Interviewer: The target is the RNase III domain of Ribonuclease 3 from Spiroplasma citri: LKAFFKQYHVFIKERQYYLEALTHNSYANEHNLSYTYQRMEFLGDAILAKEISLYLFLSFPDKNEGEITNLRSKIVREGTLAELVRRMNWAPFLLLGKGEIKTKGYEKNRILADIYESMIAALYLDLG

The starting nanobody is: QVQLVESGGGLVQAGGSLRLSCAASGSVNSILITGWYRQAPGKQRELVAVIFFNGKIAYADSVEGRSTISSDNAKNTVYLQLSSLKPEDTAVYYCNAQTSFFARLSEAGRYWGQGTQVTVSS

Designer: Every structure and binding outcome here comes from computation, not experiment.

Interviewer: Numbering sequentially along each chain, what does the first trial, F52L+N54Y in CDR2, do?

Designer: Binder Phe52 rests against target Tyr55 and Ile75, while binder Asn54 hydrogen-bonds to the target's Thr80 and Lys74 backbone. Computed binding goes down sharply, and no reliable pose emerges. Losing both an aromatic ring and a compact hydrogen-bonding group may be responsible.

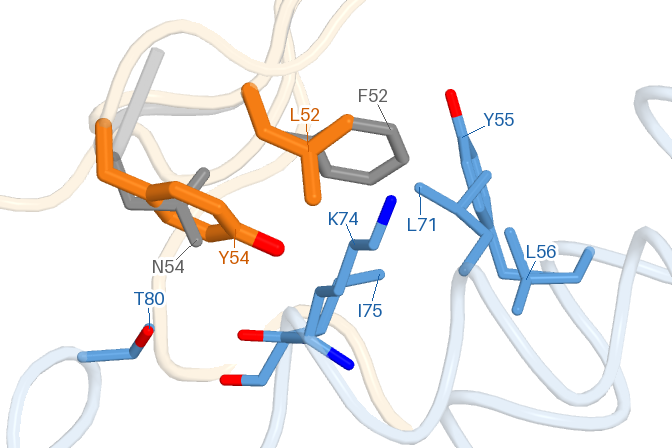
F52L+N54Y, with old side chains gray, new ones orange and target residues blue, including Tyr55, Lys74, Ile75 and Thr80. Dashes in these pictures mark polar contacts in a single prediction; the text follows the consensus of the predictions, so the two can differ.

Interviewer: And F52V+N54L, at the same positions?

Designer: This pair is expected to hurt too, and its placement is uncertain. Valine has less reach than phenylalanine, and leucine's side chain cannot hydrogen-bond, so either could contribute.

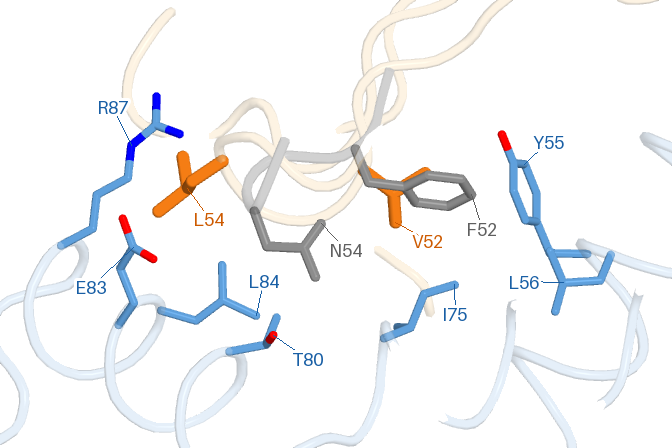
F52V+N54L near target Tyr55, Ile75 and Thr80.

Interviewer: What about F52R+K56S?

Designer: Along with Phe52, this replaces CDR2's Lys56, which touches target Leu71 and the similarly charged Lys74. Computed binding goes down, with no dependable pose. Putting arginine against a hydrophobic surface may cost more than easing that repulsion returns.

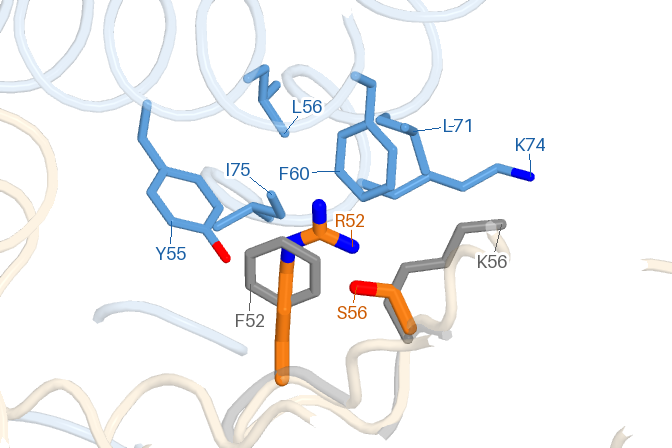
F52R+K56S laid onto the earlier pose, by target Tyr55, Leu71, Lys74 and Ile75.

Interviewer: How does N29H+F52L fare?

Designer: Asn29, in CDR1, only grazes target Arg87, and Phe52 is again the binder's ring against target Tyr55 and Ile75. The mutations are expected to hurt. The pose is unresolved, and I suspect the missing ring, though it is not changed alone.

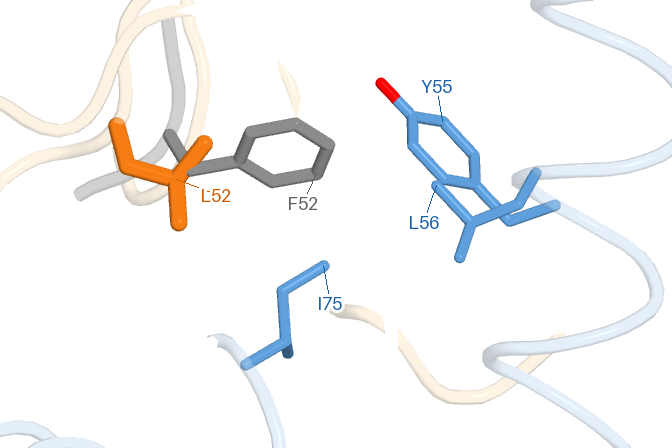
F52L beside target Tyr55, Leu56 and Ile75.

Interviewer: What happens with F53D+K56W?

Designer: In CDR2, Phe53 lies against target Thr80 and Leu84, and Lys56 against target Leu71 and Lys74. Computed binding goes down. Without a trustworthy pose, I can only suggest that aspartate suits the leucine surface poorly, or that tryptophan is too bulky.

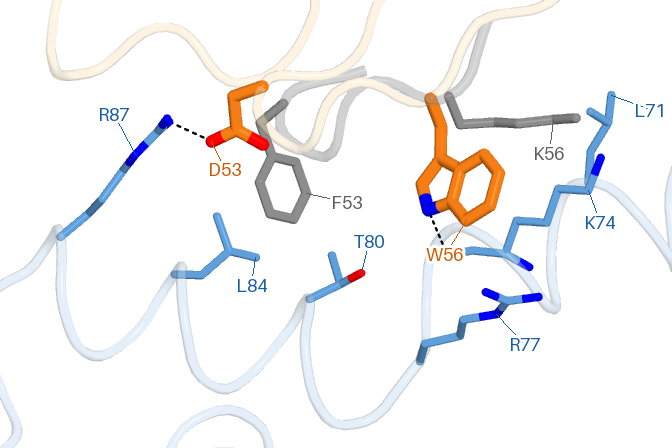
F53D+K56W near target Leu71, Lys74, Thr80 and Leu84.

Interviewer: And F101H, in CDR3?

Designer: Binder Phe101 meets target Leu48, Ile52 and Ile75, all in helices. Computed binding is about the same, so the starting design remains the incumbent. The pose shifts, bringing the histidine to target Glu51 and Ile120, while binder Phe53 and Phe102 reach target Glu83 and Trp90 respectively. The new contacts may offset the old ones.

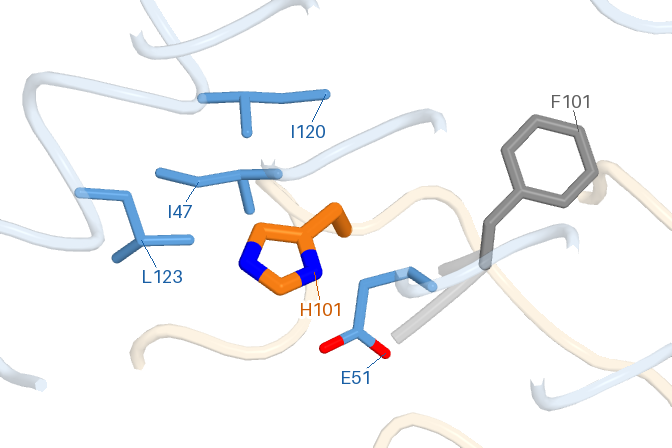
F101H by target Glu51 and Ile120, with the old binder laid onto the new pose.

Interviewer: What does F53R+R104K do?

Designer: It replaces the binder's ring against target Thr80 and Leu84, and a CDR3 arginine close to target Lys50. This is expected to hurt, and no clear pose results. Lysine keeps the potentially repelling charge, while arginine may be a poor substitute for the ring.

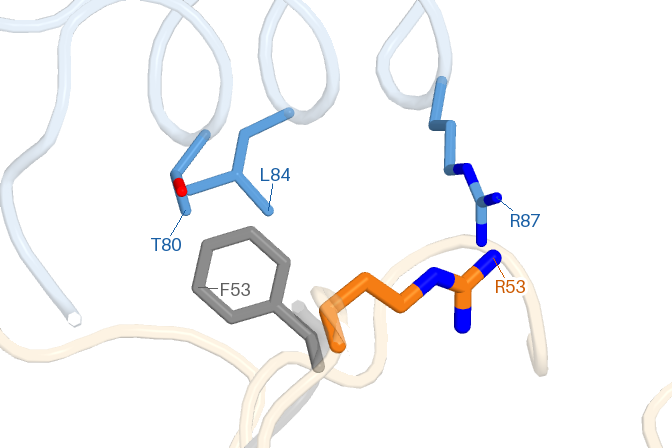
F53R near target Thr80, Leu84 and Arg87.

Interviewer: How about L105F?

Designer: Leu105, in CDR3, just brushes target Gly128. Computed binding hardly moves, and the incumbent stays. Binder Phe53 picks up target Glu83, but the new ring finds no lasting partner, which probably explains why it adds little.

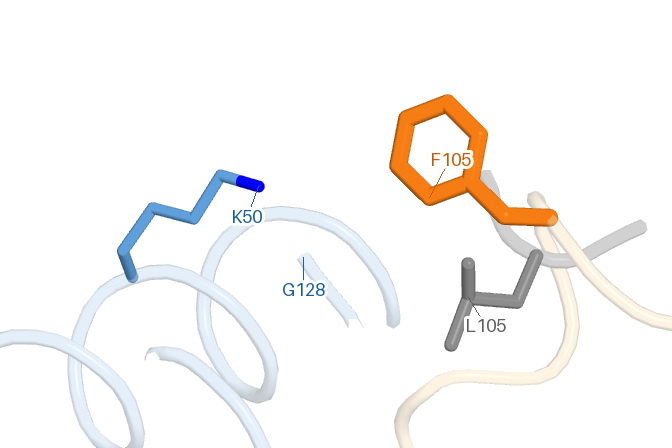
L105F with target Lys50 and Gly128.

Interviewer: And F53R+N54Q?

Designer: Both binder residues touch target Thr80, and the asparagine also bonds to the target's Lys74 backbone. Down goes computed binding, leaving no reliable pose. Glutamine's extra carbon could misplace the amide, though arginine may share the blame.

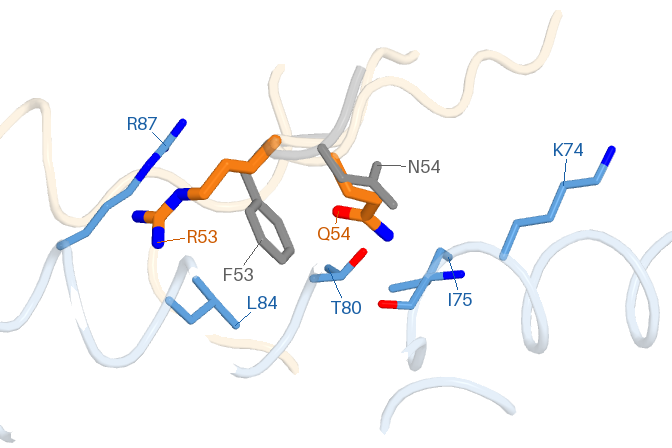
F53R+N54Q laid onto the earlier pose, near target Lys74, Thr80 and Leu84.

Interviewer: What comes of S100F?

Designer: Ser100, in CDR3, has no consistent target contact. The mutation is expected to help, and this design becomes the incumbent. The pose shifts, and binder Phe100's backbone hydrogen-bonds to target Tyr116. Binder Ser27 and Ser30 gain target Tyr8, and binder Phe53 gains target Glu83, while some packing on target Ile52, Tyr55 and Thr80 is lost. The benefit may come from reseating the binder, since no direct contact of the ring explains it.

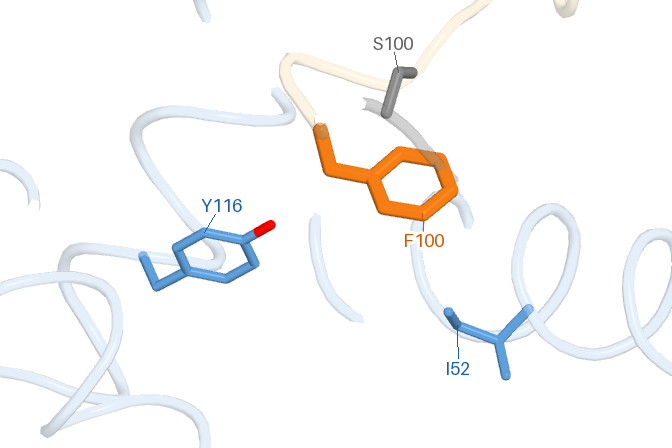
S100F with target Ile52 and Tyr116.

Interviewer: With Phe100 in place, what about F53V+Q98R?

Designer: Binder Phe53 now touches target Thr80, Glu83, Leu84 and Arg87, while Gln98, in CDR3, has no stable partner. Computed binding goes up, and both mutations are kept. The valine retains only target Arg87, and the new arginine lies against target Tyr55. Binder Ser30 and Asn54 gain packing on target Met88 and Thr80 respectively, though binder Phe101 loses target Phe5 and Tyr8. Arginine's reach or valine's smaller size could be responsible.

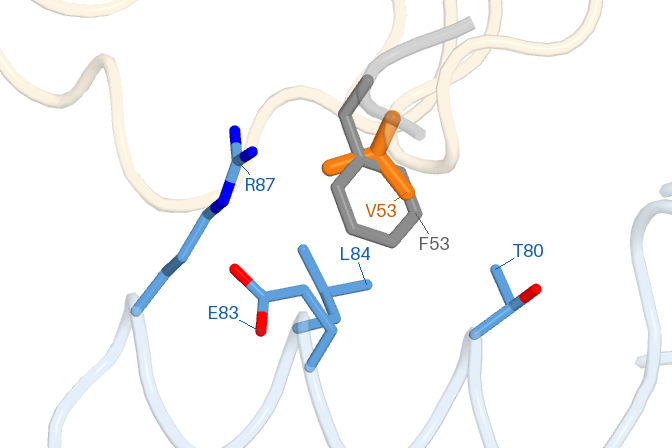
F53V beside target Thr80, Glu83, Leu84 and Arg87.

Interviewer: How does S27M+R104V compare?

Designer: Ser27, in CDR1, touches target Tyr8, and binder Arg104 now only skims target Gly128. Together the mutations are expected to help greatly, and both join the incumbent. The methionine spans target Gln7 and Tyr8, the valine settles against target Leu123 and Tyr124, and binder Phe100 gains target Met88. Nonpolar side chains plausibly suit these helical surfaces better, but neither mutation can take sole credit.

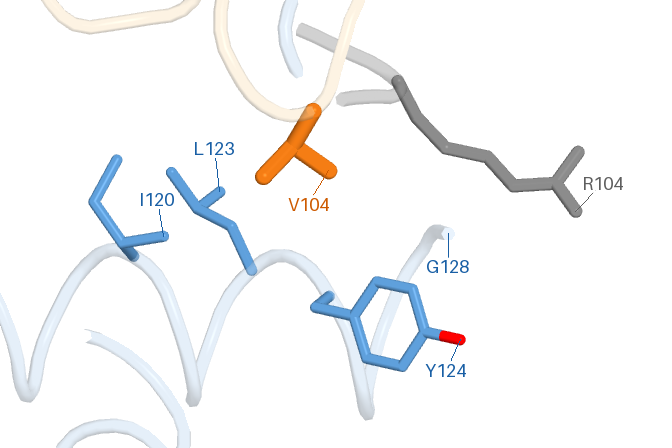
R104V near target Leu123, Tyr124 and Gly128, with the old binder laid onto the new pose.

Interviewer: What does F52L+A103Y do to that design?

Designer: Binder Phe52 sits against target Tyr55 and Ile75, and CDR3's Ala103 against target Glu51 and Ile120. Computed binding goes down steeply. The leucine touches target Lys74 and Ile75, while the tyrosine adds target Leu48, Ile52 and a hydrogen bond to Tyr116. However, binder Asn54 loses its bond to the target backbone, and binder Phe102 loses target Glu51. The added contacts seem to come at their neighbours' expense.

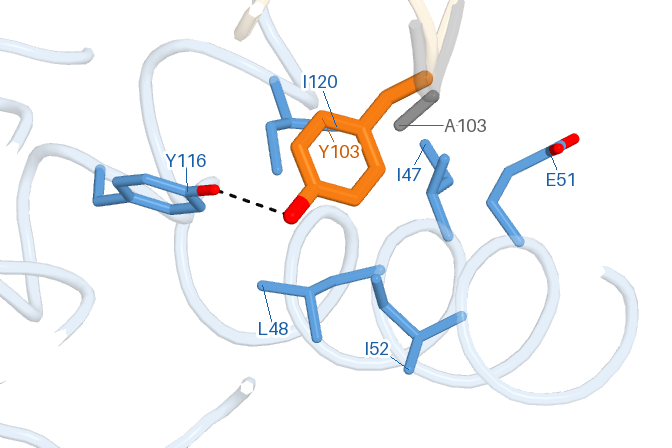
A103Y among target Leu48, Glu51, Ile52, Tyr116 and Ile120.

Interviewer: And A103T alone?

Designer: Replacing that same alanine, against target Glu51 and Ile120, is expected to hurt. Threonine keeps only the glutamate contact, which binder Phe102 loses. The site appears to tolerate even a modest polar branch poorly.

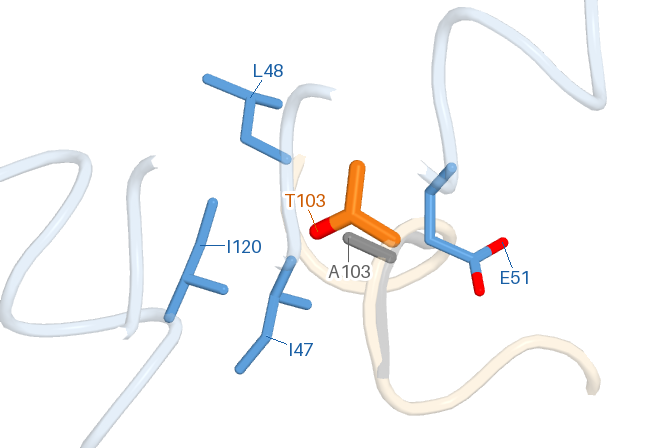
A103T near target Glu51 and Ile120.

Interviewer: What happens with F100G?

Designer: In the incumbent, Phe100 nestles among target Met88, Trp90, Tyr116, Met119, Ile120 and Leu123. With glycine, computed binding goes down. The position makes only a backbone hydrogen bond to target Tyr116, and binder Phe101 and Phe102 also lose contacts. This suggests the ring both fills a hydrophobic patch and steadies CDR3.

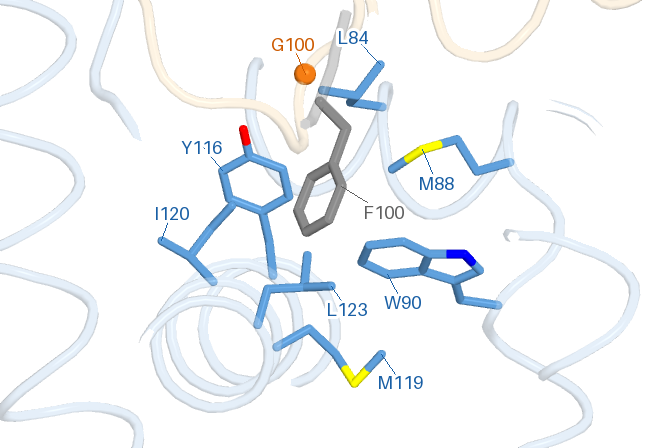
F100G amid target Met88, Trp90, Tyr116, Met119, Ile120 and Leu123.

Interviewer: How about N29S+F100S?

Designer: Binder Asn29 leans on target Arg87, and binder Phe100 occupies that patch. The pair is expected to hurt badly. Binder Ser29 adds a hydrogen bond to target Arg87's backbone, but binder Ser100 reaches only target Met88 and Tyr116. A small polar group probably cannot replace the ring, though N29S may contribute.

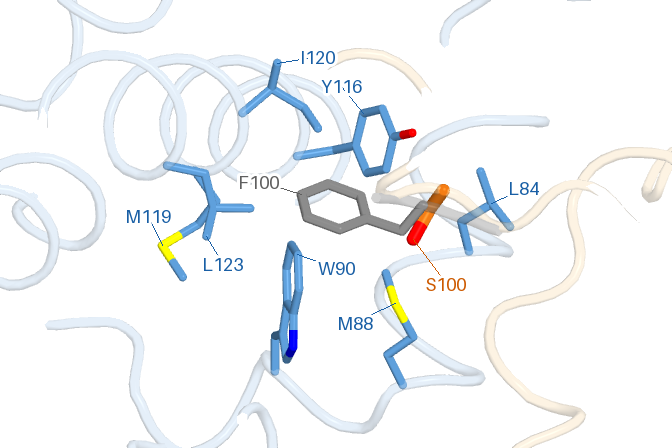
F100S with target Met88, Trp90, Tyr116 and Ile120.

Interviewer: What about K56L?

Designer: Binder Lys56 lies against target Lys74, positive beside positive. Computed binding is essentially unchanged, so the lysine stays. Leucine keeps the contact without the charge, suggesting that the repulsion costs little.

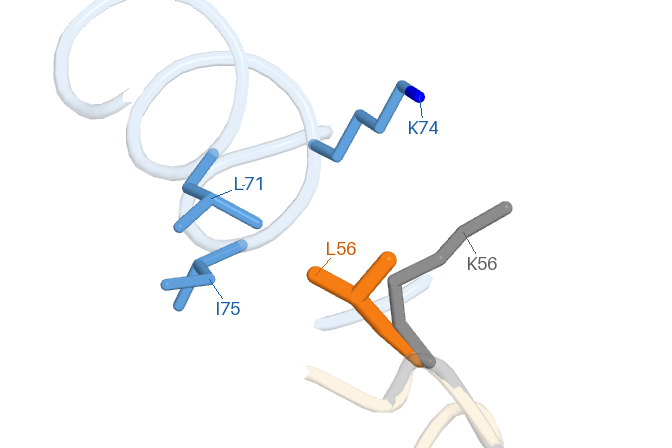
K56L beside target Leu71, Lys74 and Ile75.

Interviewer: And F100D+F102L?

Designer: Binder Phe100 fills the hydrophobic patch, and binder Phe102 touches target Glu51 and Ile52. Computed binding goes down a long way. The aspartate scarcely reaches target Tyr116, the leucine holds no steady contact, and binder Phe101 and Ala103 each lose a partner. Charge at a nonpolar site and a second missing ring could both loosen the loop.

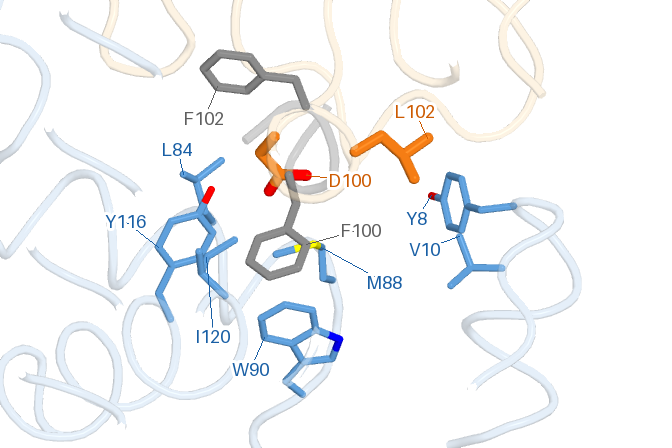
F100D+F102L near target Met88, Trp90, Tyr116 and Ile120.

Interviewer: Which design comes out best overall?

Designer: The one carrying S27M+F53V+Q98R+S100F+R104V, whose computed binding is far above the start's, with a confidently predicted interface: QVQLVESGGGLVQAGGSLRLSCAASGMVNSILITGWYRQAPGKQRELVAVIFVNGKIAYADSVEGRSTISSDNAKNTVYLQLSSLKPEDTAVYYCNARTFFFAVLSEAGRYWGQGTQVTVSS

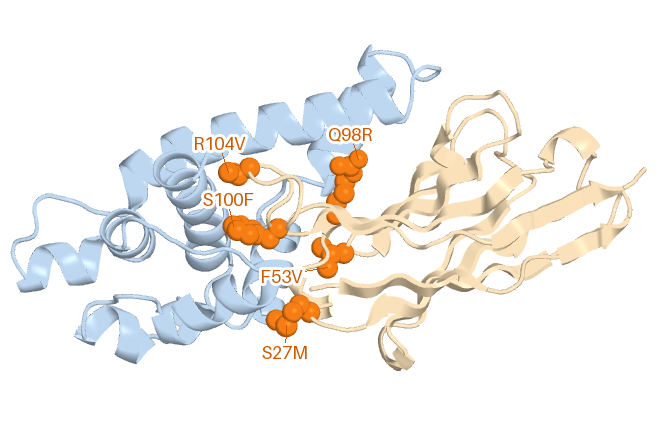
The whole final complex, with the target pale blue, the binder pale orange and side chains that differ from the start as orange spheres.

Interviewer: So what does this target want from a binder?

Designer: The predictions favor a hydrophobic CDR3 against the target's helices. The best-supported choices are a large aromatic at binder position 100, facing target Met88, Trp90 and Tyr116, and a small alanine at 103. Binder Phe101, Phe102 and Val104 extend that surface, and binder Met27 covers target Gln7 and Tyr8. Among the binder's gains, Met27 with Val104, and Val53 with Arg98, are supported only as pairs.

In CDR2, the predictions favor keeping Phe52 against target Tyr55 and Ile75, and Asn54 for its hydrogen bonds, although both are only ever changed in pairs. Binder position 56 accepts lysine or leucine. The binder changes to avoid are small or charged residues at 100, extra bulk at 103 and, less certainly, charge at 53 or loss of the ring at 52.